Designing a nanobody against the methyltransferase UbiE

The target is UbiE from Clostridiaceae, a C-methyltransferase of ubiquinone and menaquinone biosynthesis.

Target sequence: MNNLSNKKIYKKWSKIYDKFFGSSIFNNQRKLEIDLLTLNPEDKVLFIGIGTGEDFKFLPKGVQVTGIDITEEMLEVARKKADTLNLENANILNMDAMNLSFQDKEFDYVILNLILSVVPDGNKCLKEAYRVLKPNGKVAIFDKFAGEEQKKSVVKALLNKLTTSLGTDINRKFSQIAKGINLKVVEERKSIFRGMYKIMILEKAN

Starting nanobody: EVQLVESGGGVVQPGGSLRLSCVASRITVSRSYMAWYRQTPGNQRDWLATIFRSGSTTYADSVKGRFTVSRDNAKNTVYLQMNSLRPEDTALYYCRDQTYGYWGQGTLVTVSS

This is the structural model for those sequences.
């Protein structure tokens, strides 16, 4: 495909793509993921790559929320959303997902939604999530990974062409991202697009 | 036009102390998350310490017990008190507004005999 044809396709799909990621389909999965964590008041929760803060509305009262992203325009929306939801004590910070400014073992939960497939170095991002996670804490991931081959999915084939042309890597395998990181998957669920997306809950391995 | 200006860097002997200052303009340090970082050549910037809006502080393990972050709201200034300095603390030290992502220009600290 030539560069001009690719640009026209991406402009049309970028609006649909943004609508999908903010849609009720994605939000239902965010809610399911959060519910699986069984959060309690005073739990310290870190969101890596919070975007516009669509996850915030599913949090139970009393959790201590920290959210980071590198894109200030998205953080502005996230801050307004946090205010609307009365999350006034939320720490919403401009920070690089691959170089976190937190102590080791600081958080009860670290949540990575739709970030590991996009960040330049997913292994480095997940190492930072591991580092800041408490020994008995949990990592929650909602994202797309290779290895869930649904050859009959026209939508997956189209998304793969679109994301590859946009420079994102839809073919990232979680095993490659997690290489050398002492995390074990304790819950895994297929999610939207016939399991192209997954929800995973992980713990530090003994 | 947010500006963060670090000062107080210099040459110090091992075991010595330095106090770094970060004067902010166009932001209010008490309403932001202010942090200190350092960088050695060829490496990414390493986080050292954060002072929260509440005044609470957190530290990287590598400097905990030796470095103290504080602020003076009337002067709109954040400080990093560095004690028991070691040669590995030699670096360019940066002040950062963690809320909005602004960086200072840095101040050099050299720990050498």
């Amino acid at each position: 495909m030539n560069n001009l044809s690719n640009k026209k396709i991406y402009k049309k799909w970028s609006k649909i793509y943004d609508k999908f990621f903010g849609s009720s389909i994605f939000n239902n999965q965010r809610k399911l993921e959060i519910d699986l964590l069984t959060l309690n008041p005073e739990d310290k929760v870190l969101f890596i790559g919070i975007g516009t803060g669509e996850d915030f509305k599913f949090l139970p009262k009393g959790v201590q929320v920290t959210g980071i992203d590198i894109t200030e325009e998205m953080l502005e929306v996230a801050r307004k959303k946090a205010d609307t939801l009365n999350l006034e004590n939320a720490n919403i910070l401009n920070m690089d997902a691959m170089n976190l400014s937190f102590q080791d073992k600081e958080f009860d939960y670290v949540i990575l939604n739709l970030i590991l497939s996009v960040v330049p170095d997913g292994n480095k991002c997940l190492k930072e999530a591991y580092r800041v996670l408490k020994p008995n804490g949990k990592v929650a991931i909602f994202d797309k990974f290779a290895g869930e081959e649904q050859k009959k999915s026209v939508v997956k084939a189209l998304l793969n062409k679109l994301t590859t042309s946009l420079g994102t890597d839809i073919n990232r395998k979680f095993s490659q991202i997690a290489k050398g990181i002492n995390l074990k998957v304790v819950e895994e669920r297929k999610s939207i697009f016939r399991g192209m997306y997954k929800i995973m809950i992980l713990e530090k391995a003994n | 036009e947010v500006q963060l200006v670090e000062s107080g860097g210099g040459v110090v002997q091992p075991g010595g102390s330095l106090r770094l200052s970060c004067v902010a303009s166009r932001i209010t340090v008490s309403r932001s998350y202010m942090a200190w970082y350092r960088q050695t050549p060829g490496n990414q910037r390493d986080w050292l310490a954060t002072i929260f809006r509440s005044g609470s502080t957190t530290y990287a393990d590598s400097v905990k017990g030796r470095f103290t972050v504080s602020r003076d709201n009337a002067k709109n200034t954040v400080y990093l008190q560095m004690n028991s300095l070691r040669p590995e603390d030699t670096a360019l030290y940066y002040c950062r507004d963690q809320t909005y992502g602004y960086w200072g220009q840095g101040t050099l600290v050299t720990v050498s005999s």

The site includes the target's strand from Asn91 to Met95, the following loop from Asn99 to Glu106, and the helical residues Arg79 and Lys124. Numbering is sequential along each chain, with no antibody scheme. All structures and outcomes here are computed, not measured in a laboratory. Each trial mutates the current lead, the best design so far.

Trial 1, Thr58→Ser/Tyr100→Leu, gives a binder predicted to be worse. In the starting design, Thr58 in CDR2 rests against target Gln103, and Tyr100 in CDR3 against target Arg79. Both side chains shrink, which may cost packing, but the variant cannot be placed reliably and neither mutation can be singled out.

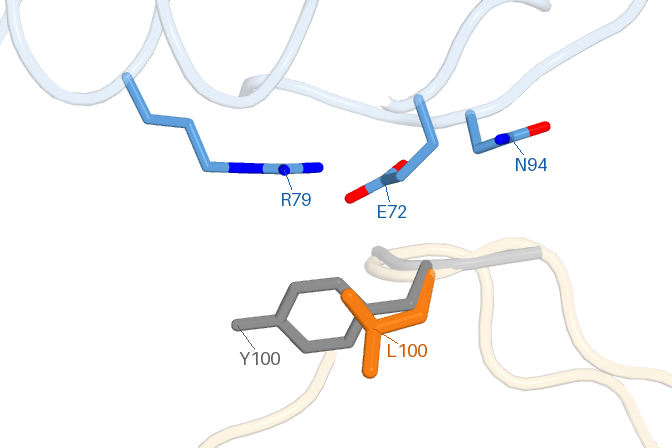
Tyr100→Leu on the earlier pose, with the old side chain gray, the new one orange, and target Glu72, Arg79 and Asn94 blue. Dashes in these pictures mark polar contacts in a single prediction; the text goes by what most predictions agree on, which may be fewer bonds.

In trial 2, the Tyr59→Arg variant is expected to bind about as well as the current lead, which stays. Either residue hydrogen-bonds to target Gln103 through its backbone, which probably explains why the side chain matters little.

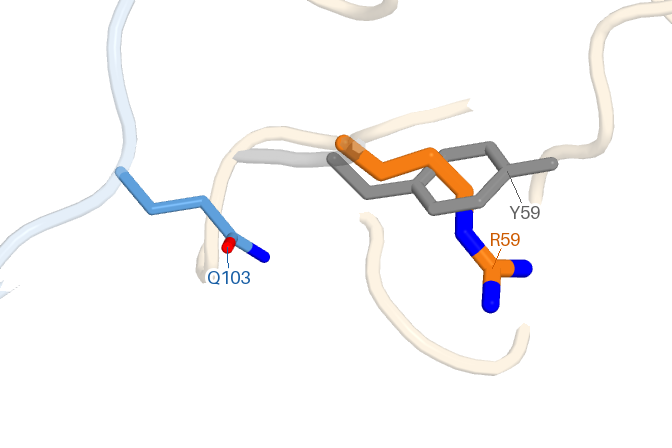
Tyr59→Arg beside target Gln103.

Trial 3 compares Phe52→Tyr/Gln98→Glu with the current lead, and the better predicted binder is the variant, which takes over. Phe52 in CDR2 has no steady partner, whereas tyrosine, with its added hydroxyl, hydrogen-bonds to target Glu106. Glu98 keeps glutamine's bonds to target Ser101 and the Asn94 backbone. Binder Thr50, Arg53 and Tyr100 gain bonds to target Ser101, Asn91 and Asn94 respectively, while binder Tyr37 loses its bond to Ser101. Either mutation could account for the gain.

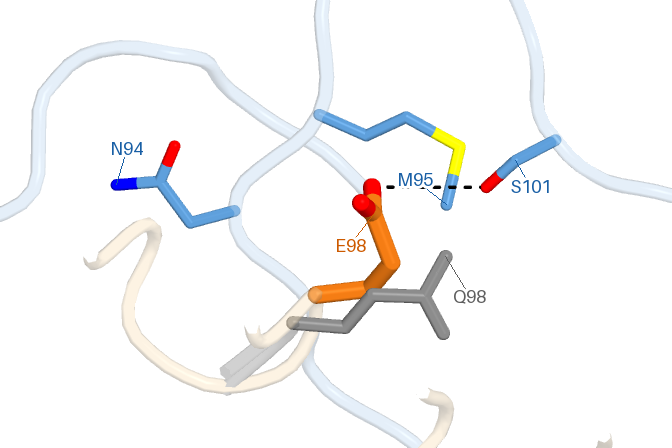
Gln98→Glu with target Asn94, Met95 and Ser101.

Trial 4 sets Tyr100→Arg against the current lead, and its predicted binding is inferior. Tyrosine lies against target Arg79 and bonds to target Asn94 through its backbone; with arginine, no dependable pose emerges. An aromatic ring suits an arginine neighbor, whereas a second positive charge plausibly repels it.

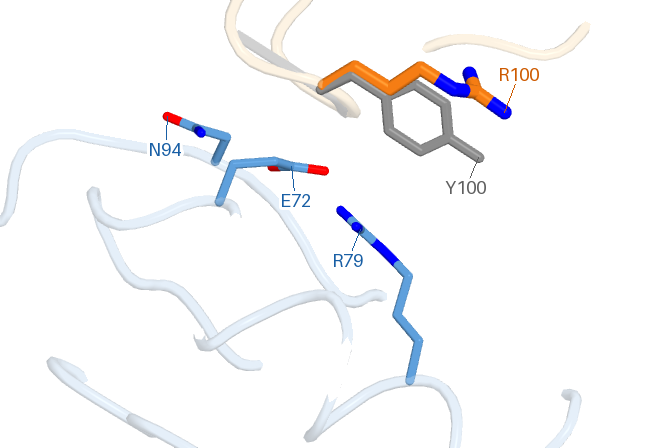
Tyr100→Arg with target Glu72, Arg79 and Asn94.

In trial 5, Tyr52→Ala/Gly101→Pro yields a binder modelled to grip less firmly. Alanine gives up the bond to target Glu106. Proline sits against target Asn94, which glycine only grazes, but binder Thr99 and Tyr100 lose their backbone bonds to that residue, and Thr50 loses its bond to target Ser101. The added packing apparently cannot compensate.

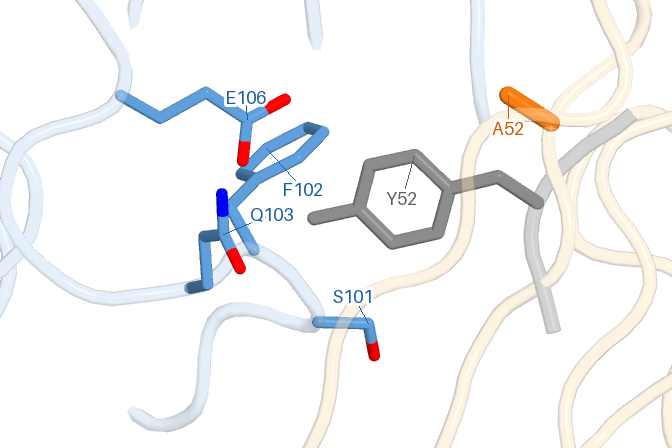
Tyr52→Ala with target Ser101, Phe102, Gln103 and Glu106.

Under Tyr33→Arg/Glu98→Leu, in trial 6, the interface is predicted to become far weaker. In the current lead, Tyr33 in CDR1 covers target Leu93, and Glu98 bonds to target Asn94 and Ser101. The variant has no reliable placement. A charge beside leucine and the loss of a polar side chain are both plausible causes.

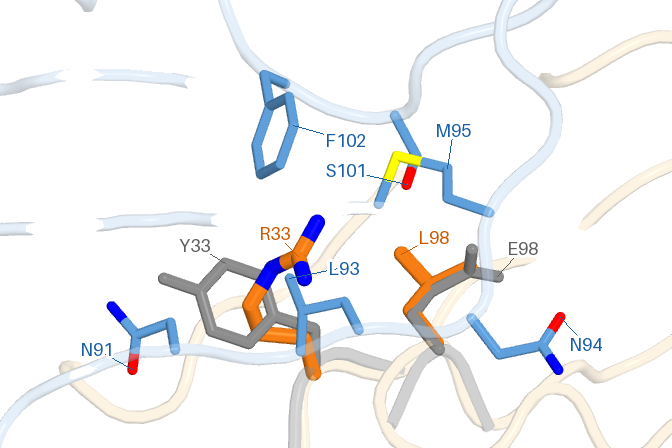
Tyr33→Arg/Glu98→Leu on the earlier pose, with target Leu93, Asn94 and Ser101.

Trial 7, Thr50→Val/Tyr100→Asn, is predicted to be a neutral change and is not kept. Thr50 bonds to the backbone of target Ser101, and Tyr100 meets target Arg79 and Asn94. The variant docks differently, with Val50 against target Lys61 and Asn100 brushing target Lys31, so the tie says little about the original site.

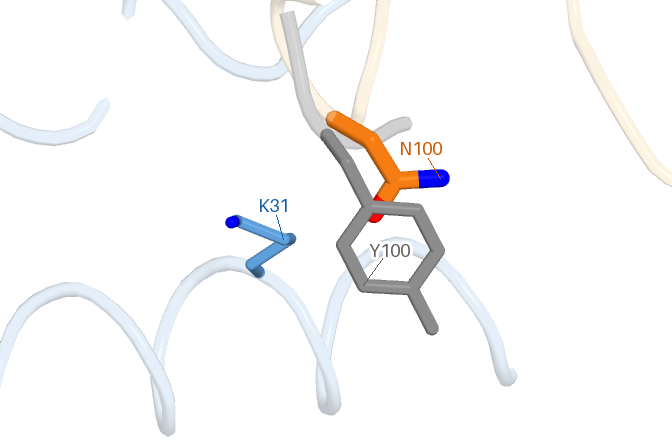
Tyr100→Asn near target Lys31, with the old binder laid onto the new pose.

In trial 8, the Thr58→Ala variant is expected to bind far more avidly, and it becomes the current lead. Both residues nestle against target Gln103, so the contacts do not explain the gain. Perhaps a lone methyl group fits this loop more easily than a branched, polar side chain.

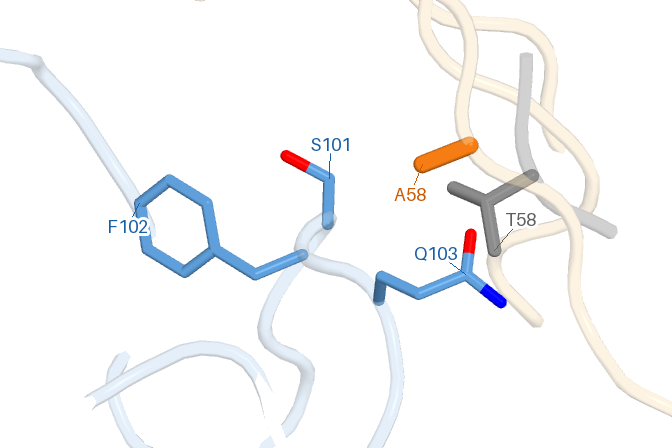
Thr58→Ala with target Ser101, Phe102 and Gln103.

Between trial 9's Thr99→Arg/Tyr100→Leu and the current lead, the prediction favors the lead by far. Thr99 and Tyr100 both engage target Arg79 and Asn94, largely through their backbones, and the variant finds no convincing pose. Adding positive charge near Arg79 while removing the ring may unsettle this stretch of CDR3.

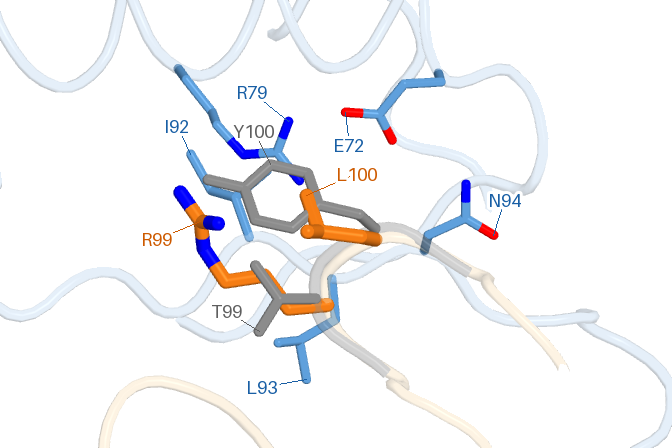
Thr99→Arg/Tyr100→Leu on the earlier pose, with target Glu72, Arg79 and Asn94.

Trial 10 sets Arg53→Thr/Tyr100→Arg against the current lead, and its computed binding is far inferior. The shorter Thr53 loses arginine's hydrogen bond to target Asn91. Arg100 trades tyrosine's contacts for a salt bridge to target Glu72, but also sits near positive target Arg79. The bridge seems insufficient to offset these costs.

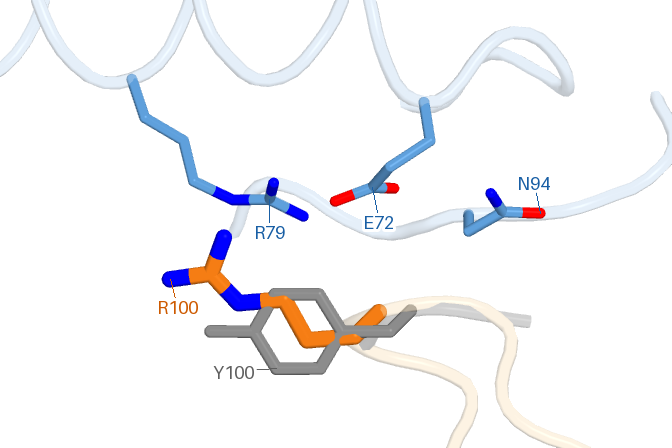
Tyr100→Arg with target Glu72, Arg79 and Asn94.

In trial 11, Tyr52→Glu/Tyr100→Lys yields a weaker predicted grip. Each tyrosine gives way to a charge matching its neighbor's: Glu52 faces target Glu106 without the former hydrogen bond, and Lys100 lies along target Arg79. Binder Tyr33 also loses a bond to target Asn91. Repulsion at either position could contribute.

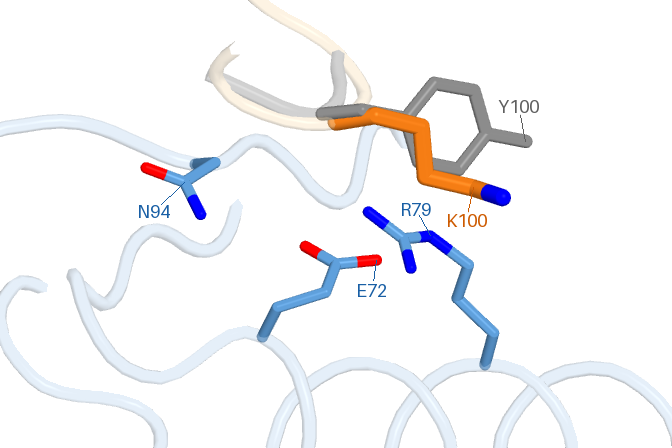
Tyr100→Lys with target Glu72, Arg79 and Asn94.

Under Arg53→Thr/Glu98→Gln, in trial 12, the modelled interface becomes far weaker. Thr53 again loses target Asn91, while Gln98 keeps glutamate's bonds. Binder Thr50 and Tyr100 lose their bonds to target Ser101 and Asn94, and Tyr52 its packing with target Glu106. New contacts from framework Tyr37 and Trp47 apparently do not make up for this. Arg53 looks valuable, though it is never mutated alone.

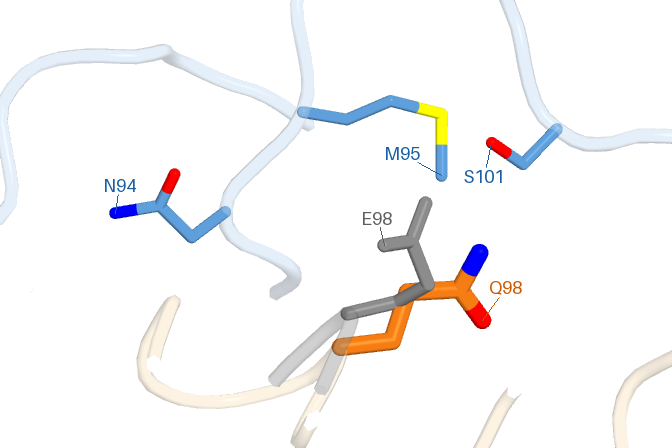
Glu98→Gln with target Asn94, Met95 and Ser101.

Trial 13, Tyr33→His/Thr50→Ile, gives a binder predicted to be far worse. Tyr33 bonds to target Asn91 and covers Leu93, while Thr50 bonds to the target's Ser101 backbone. Histidine offers a smaller ring and isoleucine has no hydroxyl, so both patches may suffer, but the variant's pose is too uncertain to tell.

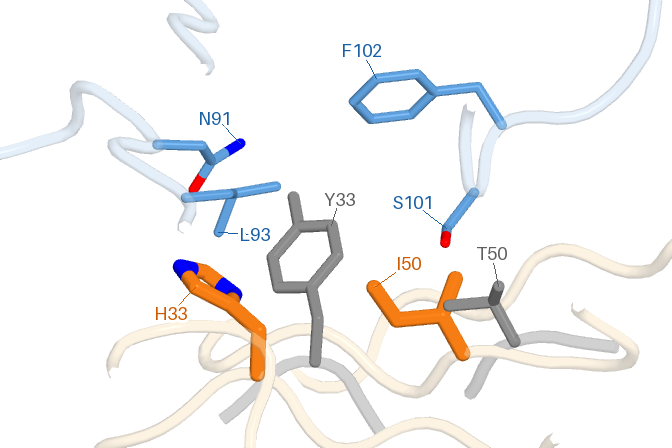
Tyr33→His/Thr50→Ile with target Asn91, Leu93, Ser101 and Phe102.

In trial 14, the Tyr52→Ile/Tyr100→Phe variant is expected to bind less avidly. Phe100 preserves tyrosine's contacts with target Arg79 and Asn94, whereas Ile52 loses both bonding and packing with target Glu106. This points toward position 52 without proving it responsible.

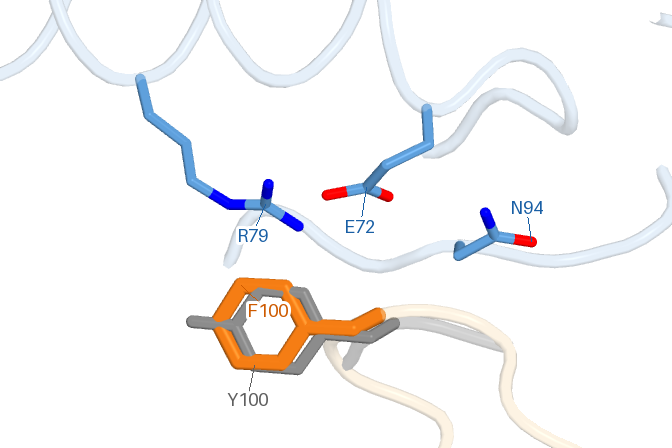
Tyr100→Phe with target Glu72, Arg79 and Asn94.

Between trial 15's Thr57→Pro/Thr99→Asn and the current lead, the better predicted binder is the variant, and both mutations are kept. Position 57 still only grazes target Gln103, and position 99 retains its backbone bonds to target Arg79 and Asn94. The contacts leave the gain unexplained, although proline might stiffen CDR2.

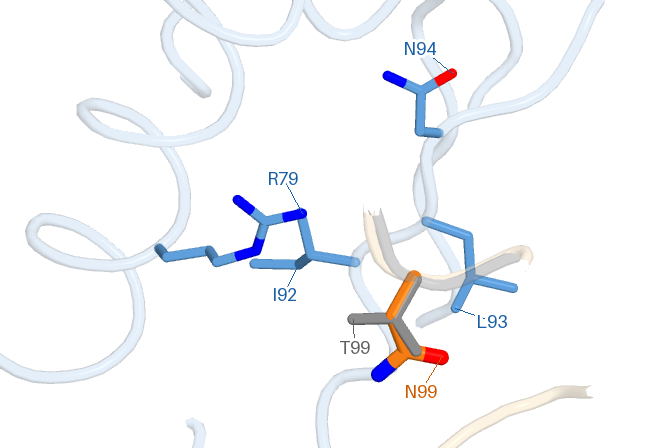
Thr99→Asn with target Arg79, Ile92, Leu93 and Asn94.

Trial 16 sets Ser32→Arg/Tyr100→Arg against the current lead, and its predicted binding is far inferior. Binder position 32 has no steady partner before or after. The nanobody docks differently, with Arg100 forming a salt bridge to target Asp35 in place of tyrosine's packing against Arg79. This again suggests that arginine fits poorly there.

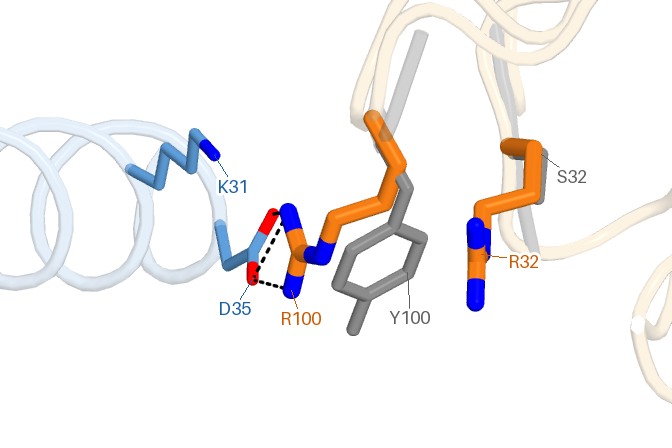
Ser32→Arg/Tyr100→Arg with target Lys31 and Asp35, the old binder laid onto the new pose.

The best design overall comes from trial 15. It carries Phe52→Tyr/Thr57→Pro/Thr58→Ala/Gln98→Glu/Thr99→Asn and is predicted to bind far better than the start, with a confidently modelled interface.

Final nanobody: EVQLVESGGGVVQPGGSLRLSCVASRITVSRSYMAWYRQTPGNQRDWLATIYRSGSPAYADSVKGRFTVSRDNAKNTVYLQMNSLRPEDTALYYCRDENYGYWGQGTLVTVSS

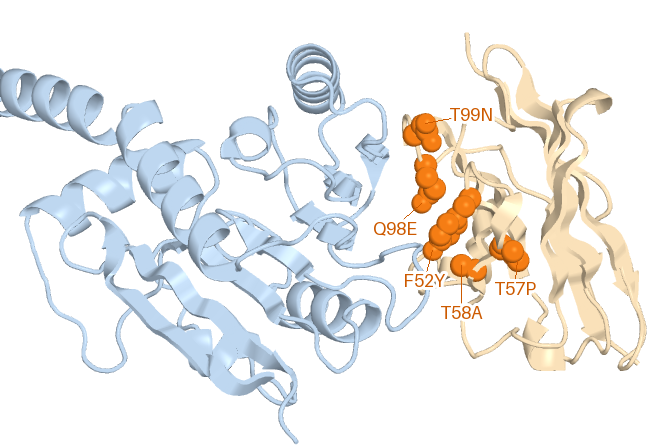
The final complex, with the target pale blue, the binder pale orange and the mutated side chains as orange spheres.

The predictions favor a binder that holds both the target's strand and its following loop. Along the strand, aromatic Tyr33 covers target Asn91 and Leu93, the long Arg53 reaches Asn91, and binder Arg96, Glu98 and Asn99 hydrogen-bond to target Asn94, largely through backbone atoms. Along the loop, they favor hydroxyl-bearing Thr50 and Tyr52 facing target Ser101 and Glu106, supported by framework Trp47. A small alanine at binder position 58, against target Gln103, is the only gain traced to a single mutation; Pro57 and Asn99 are favored as a pair.

At binder position 100, the predictions favor an uncharged aromatic ring against target Arg79. They argue against positive charge there, negative charge facing target Glu106, and mutations that strip the hydrogen bonds at binder positions 33, 52 and 53, though most of this evidence comes from paired mutations.